# Tuning an antibody Fv against a ParE-like toxin

The target is a ParE-like toxin domain-containing protein from Enterobacterales.

Target sequence: MSLTAFKAPEWVLAQAARKLTQYRRGRLFARRTYRRGYLSLAVNPRWRLLSRNGGRDWQLMSHSDYNQEIEK

Starting heavy chain (HC) and light chain (LC), each numbered sequentially: VH: QVQLVESGGGLVKPGGSLRLSCAASGFTSDFEYETWIRQAPGQGLEWVSYIYGDGSEIYYADSVKGRFTISRDNAKNSLFLQMNSLRVEDTAVYYCARRGSTTLGYVWGQGTTVTVSS VL: DIQMTQSPSSLSASVGDRVTITCRASQSISFFLNWYQQKPGKAPKLLIYAADLLLSGVPSRFSGSGSGTDFTLTISSLQPEDFATYYCQQFSPNYPYTFGQGTRLEIK

Modelled complex:
Amino acid sequence: MSLTAFKAPEWVLAQAARKLTQYRRGRLFARRTYRRGYLSLAVNPRWRLLSRNGGRDWQLMSHSDYNQEIEK
Amino acid sequence: QVQLVESGGGLVKPGGSLRLSCAASGFTSDFEYETWIRQAPGQGLEWVSYIYGDGSEIYYADSVKGRFTISRDNAKNSLFLQMNSLRVEDTAVYYCARRGSTTLGYVWGQGTTVTVSS
Amino acid sequence: DIQMTQSPSSLSASVGDRVTITCRASQSISFFLNWYQQKPGKAPKLLIYAADLLLSGVPSRFSGSGSGTDFTLTISSLQPEDFATYYCQQFSPNYPYTFGQGTRLEIK
Repeated sequence: MSLTAFKAPEWVLAQAARKLTQYRRGRLFARRTYRRGYLSLAVNPRWRLLSRNGGRDWQLMSHSDYNQEIEK
Repeated sequence: QVQLVESGGGLVKPGGSLRLSCAASGFTSDFEYETWIRQAPGQGLEWVSYIYGDGSEIYYADSVKGRFTISRDNAKNSLFLQMNSLRVEDTAVYYCARRGSTTLGYVWGQGTTVTVSS
Repeated sequence: DIQMTQSPSSLSASVGDRVTITCRASQSISFFLNWYQQKPGKAPKLLIYAADLLLSGVPSRFSGSGSGTDFTLTISSLQPEDFATYYCQQFSPNYPYTFGQGTRLEIK
């Protein structure tokens, strides 16, 4: 399981790392995106985690980048 | 494996200038956060400056603001610190530390020593 | 700016001892705190990320805990290679990063 981030502040990366720990422990459930069925986790109002391969690899991105990615 | 090497330190009189360089070698990196940290003799660590993203986010500690300028050269994968109007209290070992997009921690160089004395 | 105060400033302990180092922030920093180890003449090394996340390759005798203003680094069974100075460092949103003053750990 990996986490990749672009242009994210350090404190956002820390939030994302903790969310992924909760997800791995079964204490947090991911939502599926409508178009592609990707897994999604909210980090905070401006940042989201997206997995395109069933939760093996995760990308931290802004909410606007996330909206663009899930429509492709 | 990424290694960082600082250079450009030395002895300079108060009011003088130095330019520190930090070169990356080994595995080509995608550094996202790049920073300078200093440590005065016998003292703790102080974050001096950082540059983030495409270079649009820059911070300086109050103690160096207006005197130091952080910059980078992406083509040479190098980070710089231009230090002007140096003072005795700027005497320290200066470390560069750089973090990629896929790691939680910084890679640190070995440090370069700056001594400001009359 | 957020001030970080470490306790104690120094201590001596024997191999095998349990060692606890504390860090207090001047205001709440949630869990946005790292712990570093620095050996003489070397650059700092990150041990604990975001209060309690142990980095890969760091021995399991190291652990971190706390949130808000009070944080703890624990070494459960001190080893000779653990002689070093330890720093906490905060990275709270919208504040410049700051380090504690350090805790020097000497092994008897």

Every structure and every judgment about binding here comes from prediction rather than measurement.

## LC F31G/F91I

What happens when phenylalanines in CDR-L1 and CDR-L3 become glycine and isoleucine? The pair is expected to hurt. LC F31 originally rests against target A14, Q15 and R18, and LC F91 against target E10, W11 and A14. The variant cannot be placed reliably, perhaps because smaller residues cover this helix poorly.

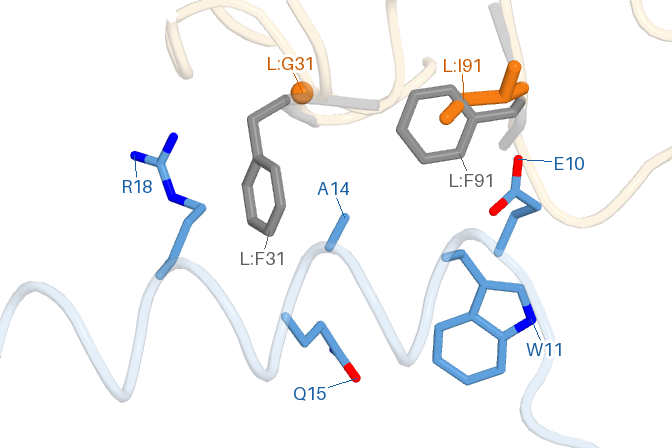
LC F31G/F91I is overlaid on the earlier pose, with old side chains gray, new ones orange, and target E10, W11, A14, Q15 and R18 blue. Throughout, dashed lines are the polar contacts of just the one model drawn; the text goes by what most predictions agree on, which may be fewer bonds.

## HC Y33F/Y52D/R99I and LC Y97R

How does a mutation in each heavy CDR, plus one in CDR-L3, fare? This set is expected to hurt badly. It removes the HC R99 salt bridge to target E10 and replaces tyrosines touching target K7, P9 and E10. No dependable pose emerges to show whether LC R97 could take over the charge pairing.

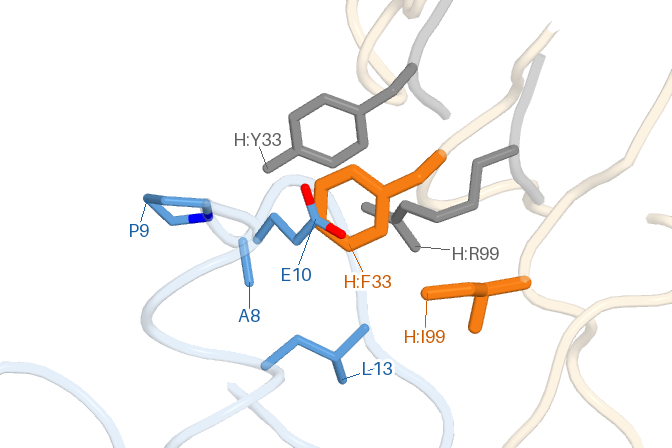
HC Y33F/R99I appears with target A8, P9, E10 and L13.

## HC Y33R/Y52R and LC Y49G/F91L

Can arginines, glycine and leucine stand in for these aromatics? Together they are expected to hurt greatly. In the working design, HC Y33 and HC Y52 meet the target loop at P9 and K7, while framework LC Y49 and LC F91 both touch target A14. Losing rings along both loop and helix may explain why the variant's placement is uncertain.

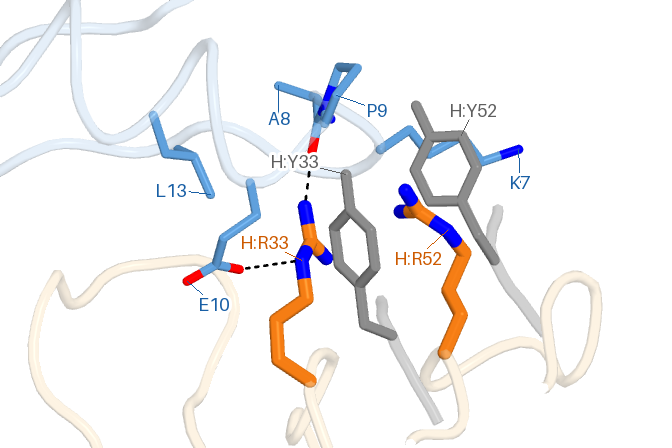
HC Y33R/Y52R is shown beside target K7, A8, P9, E10 and L13.

## HC Y52F/T102V and LC Y49G/F91M

What if the replacements are all nonpolar? They are expected to hurt severely, and the model finds no convincing pose. The HC Y52 and LC Y49 side chains hydrogen-bond to the target backbone at K7 and A14, which their replacements cannot do. That loss may matter, but the residues touching target T4 and W11 change too.

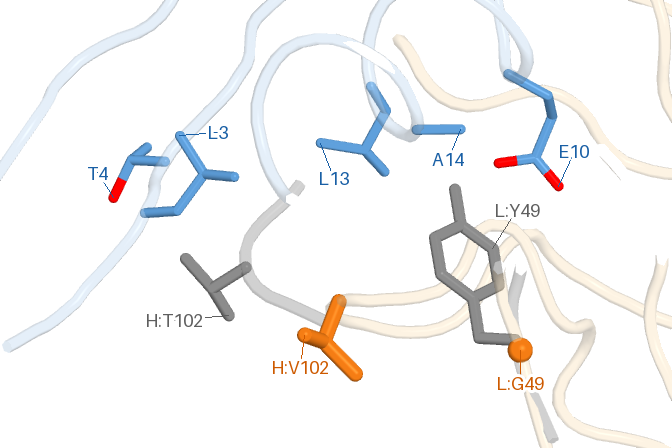
HC T102V and LC Y49G are superimposed on the earlier pose near target L3, T4, E10, L13 and A14.

## HC S101W

How does tryptophan suit this CDR-H3 position? It is expected to hurt. HC S101 pairs backbone to backbone with target A5. A bulky ring may obstruct that close approach, though the variant's pose is too uncertain to tell.

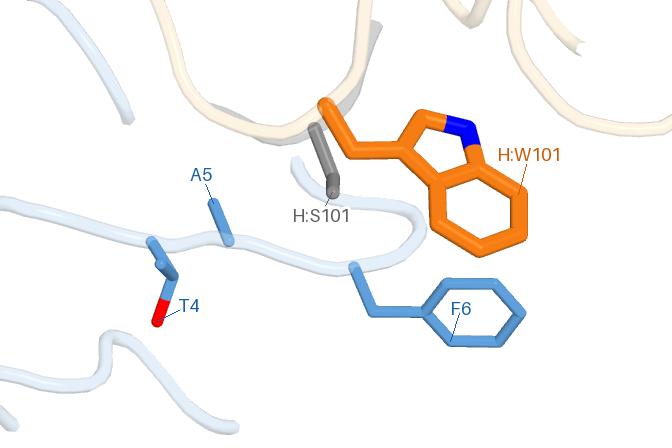
HC S101W is drawn with target T4, A5 and F6.

## LC F32Y

What does adding a hydroxyl to this CDR-L1 ring do? It is expected to help greatly, and the variant becomes the working design. LC Y32 keeps the packing against target W11, A14 and Q15 and adds a hydrogen bond to Q15. The likely benefit is a polar contact gained without surrendering the ring. Elsewhere, HC Y50 gains a hydrogen bond to target E10 and HC Y52 reaches target P9, while HC R99 loses its packing against E10.

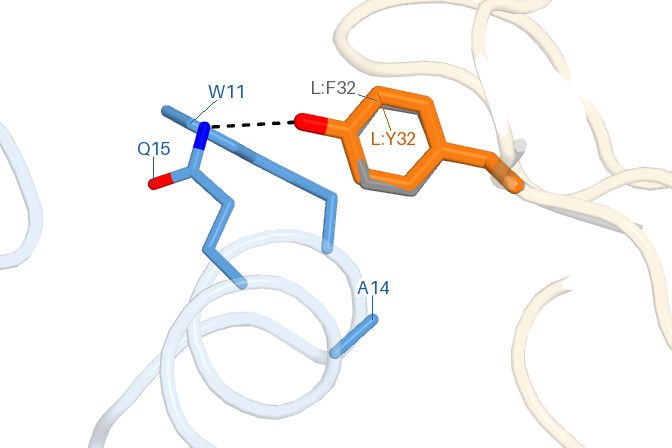
LC F32Y sits beside target W11, A14 and Q15.

## HC Y33L and LC Y49R

Can leucine and arginine replace these tyrosines? The exchange is expected to hurt considerably. In the working design, HC Y33 hydrogen-bonds to the target A8 backbone, and LC Y49 to target E10 and the A14 backbone. Arginine might seem a natural partner for glutamate, but no trustworthy pose supports that pairing.

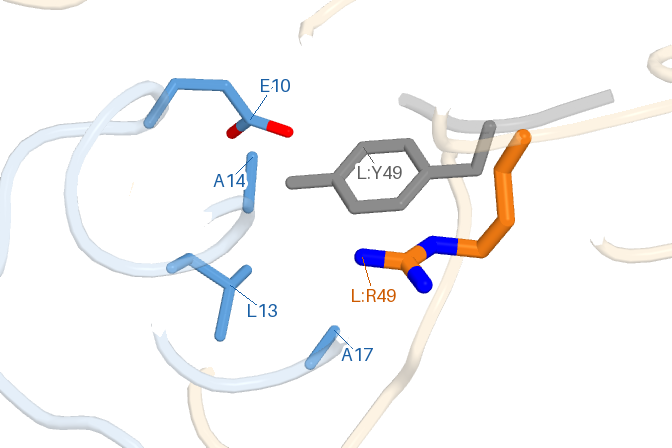
LC Y49R is laid over the earlier pose with target E10, L13, A14 and A17.

## HC G105D and LC D52E

What comes of adding an acid in CDR-H3 and lengthening one in CDR-L2? This is expected to help, and both mutations are kept. LC E52 preserves the salt bridge to target R18 and now packs against it too, plausibly through its extra methylene. LC Y49 gains contacts with target A17 and the E10 backbone. HC position 105 has no persistent target contact before or after, so its contribution is unexplained.

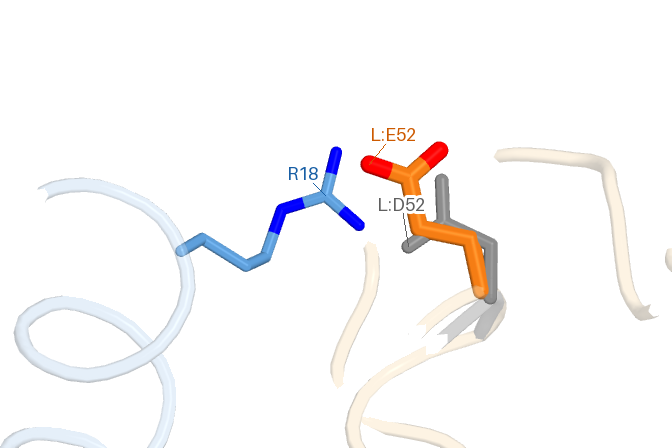
LC D52E is shown with target R18.

## HC D54Q and LC L53I/P93K/Y97W

How do these mutations across CDR-H2, CDR-L2 and CDR-L3 fare? The group is expected to help and joins the working design. LC W97 lies against target E10, which the smaller tyrosine only grazed, and LC K93 maintains contact with target W11. HC Y33 also reaches target L13. However, HC Q54 lets go of target F6, LC I53 of target T21, and LC Y49 of the target E10 backbone. No single mutation can take the credit.

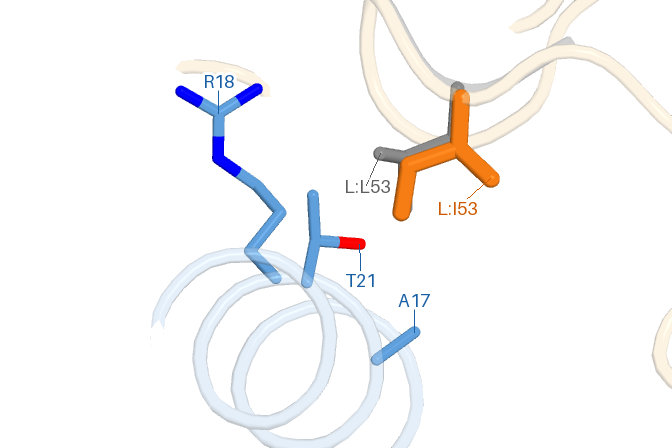
LC L53I appears beside target A17, R18 and T21.

## LC Y32S

What if this position keeps a hydroxyl but loses its ring? The mutation is expected to hurt. LC S32 only brushes target W11 and A14, and the hydrogen bond to target Q15 disappears. Since tyrosine is also favored over phenylalanine, the ring probably both packs and holds the hydroxyl within reach of its partner.

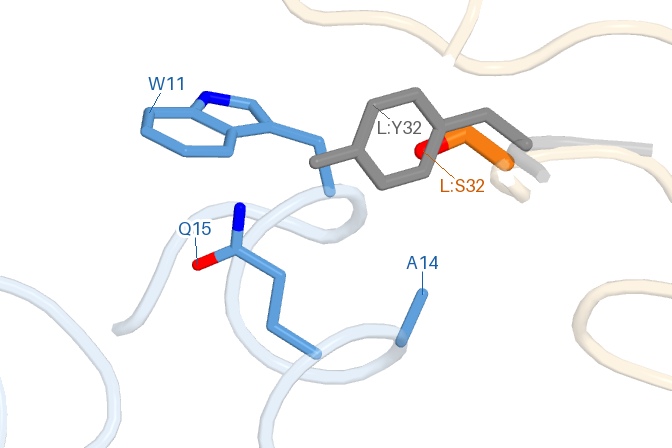
LC Y32S is drawn beside target W11, A14 and Q15.

## HC E32D/S101N/T103S and LC F31W

What is the effect of chemically similar replacements in CDR-H1, CDR-H3 and CDR-L1? Collectively, they are expected to hurt a great deal. LC W31 retains the helix contacts, and HC S103 gains hydrogen bonds to the target backbone at L3 and A5. But HC D32 and HC N101 lose their bonds to the target K7 and A5 backbone and their packing against F6, while HC Y33 loses its bond to target A8. A disturbed hold on the loop probably outweighs the gains.

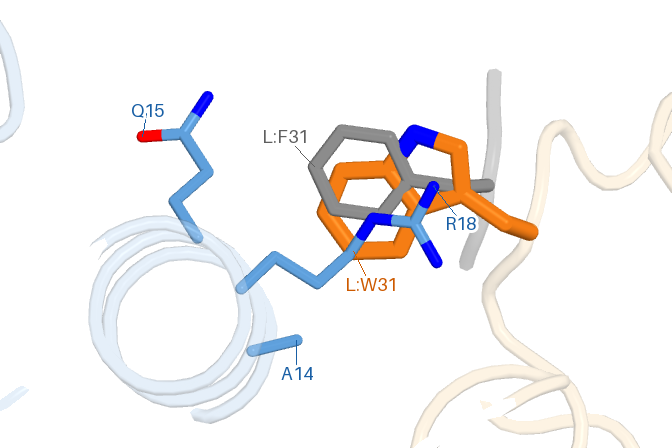
LC F31W is shown with target A14, Q15 and R18.

## LC Y32K/Y49E

How do charged residues fare in place of these light-chain tyrosines? They are expected to hurt sharply. Both original side chains pack and hydrogen-bond along the target helix, whereas the variant has no reliable placement. Flexible charged groups may substitute poorly for flat rings, and LC E49 could repel target E10.

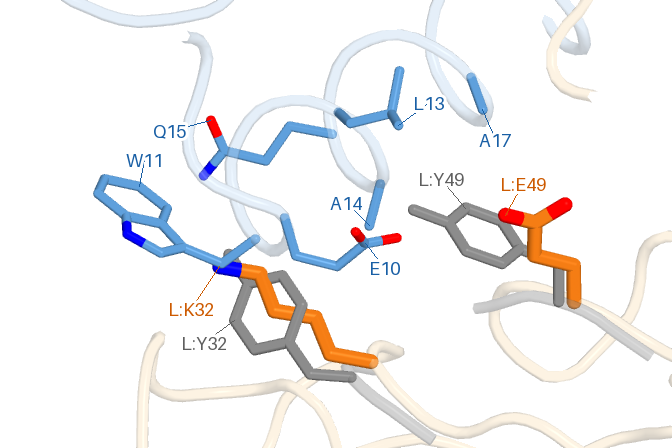
LC Y32K/Y49E is overlaid on the earlier pose with target E10, W11, L13, A14, Q15 and A17.

## HC L104E and LC A51V

What follows from glutamate in CDR-H3 and valine in CDR-L2? This variant is expected to hurt substantially. HC L104 nestles against target L13, a contact HC E104 fails to sustain, and LC V51 loses alanine's faint touch on target R18. A charge facing leucine is a plausible cause, though the mutations are not tested separately.

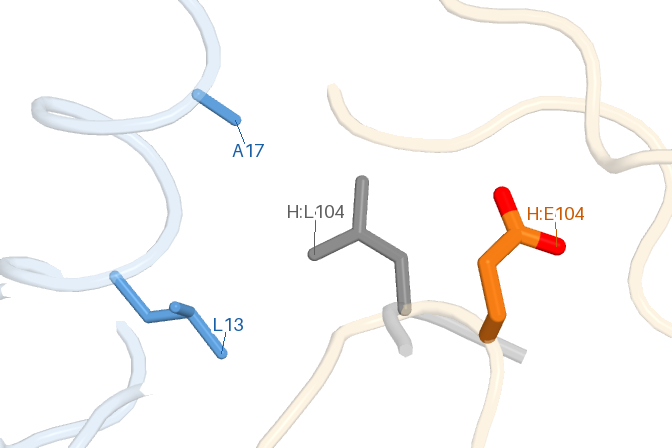
HC L104E appears with target L13 and A17.

## HC E32N/T103Q and LC Y49A/A50S

What happens when heavy-chain amides accompany small light-chain residues? The combination is expected to hurt heavily. LC A49 loses tyrosine's contacts with target E10, A14 and A17, and LC S50, LC E52 and LC I53 no longer pack against target R18. HC N32 also drops the hydrogen bond to the target K7 backbone. New contacts between HC Y106 and target E10 apparently cannot compensate.

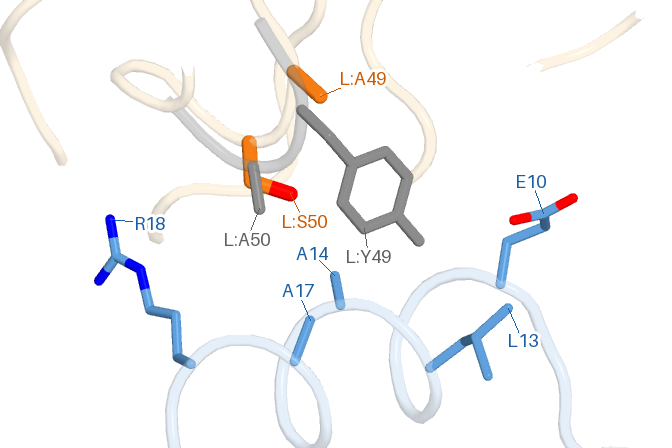
LC Y49A/A50S is drawn with target E10, L13, A14, A17 and R18.

## HC Y33W/T102S and LC Y32I/A50G

What if one ring grows while the other residues shrink? The result is expected to hurt markedly. HC W33 adds packing against target A5, and HC S102 hydrogen-bonds to target T4. Yet LC I32 keeps only target W11, losing A14 and Q15, and LC G50 scarcely reaches target R18. The losses along the helix probably dominate.

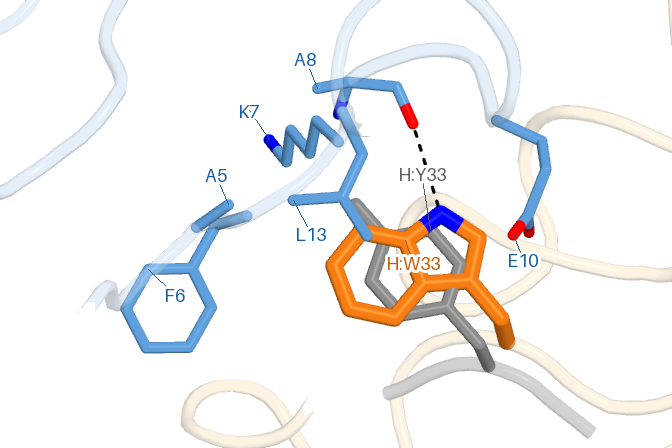
HC Y33W is shown among target A5, F6, K7, A8, E10 and L13.

## The final design and what the target favors

The best design carries HC D54Q/G105D and LC F32Y/D52E/L53I/P93K/Y97W. Its interface is modelled with confidence, and its predicted binding is far better than that of the starting design.

Final sequences: VH: QVQLVESGGGLVKPGGSLRLSCAASGFTSDFEYETWIRQAPGQGLEWVSYIYGQGSEIYYADSVKGRFTISRDNAKNSLFLQMNSLRVEDTAVYYCARRGSTTLDYVWGQGTTVTVSS VL: DIQMTQSPSSLSASVGDRVTITCRASQSISFYLNWYQQKPGKAPKLLIYAAEILLSGVPSRFSGSGSGTDFTLTISSLQPEDFATYYCQQFSKNYPWTFGQGTRLEIK

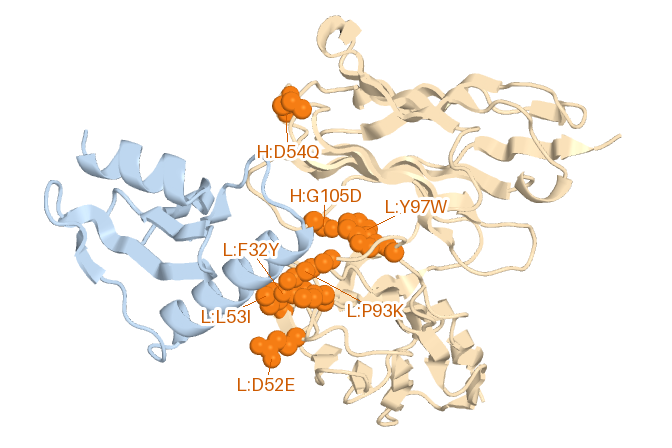
The final complex shows the target in pale blue and the binder in pale orange, with side chains that differ from the start as orange spheres.

Along the target helix, the predictions favor aromatic cover from LC F31, LC Y32, LC Y49 and LC F91. The clearest case is LC Y32, where both ring and hydroxyl appear useful. Target R18 is served by small LC A50, acidic LC E52 and aliphatic LC I53. Target E10 pairs with basic HC R99 amid HC Y50 and LC W97, while target L13 meets hydrophobic HC L104. Apart from LC Y32, these preferences rest on grouped mutations or contacts alone.

Along the target loop, the predictions favor preserving the hydrogen bonds that HC E32, HC Y33 and compact HC S101 make to its backbone. They argue against stripping rings from the helix face, adding bulk at HC 101, placing charge against target L13, or trading established backbone bonds for new contacts nearby.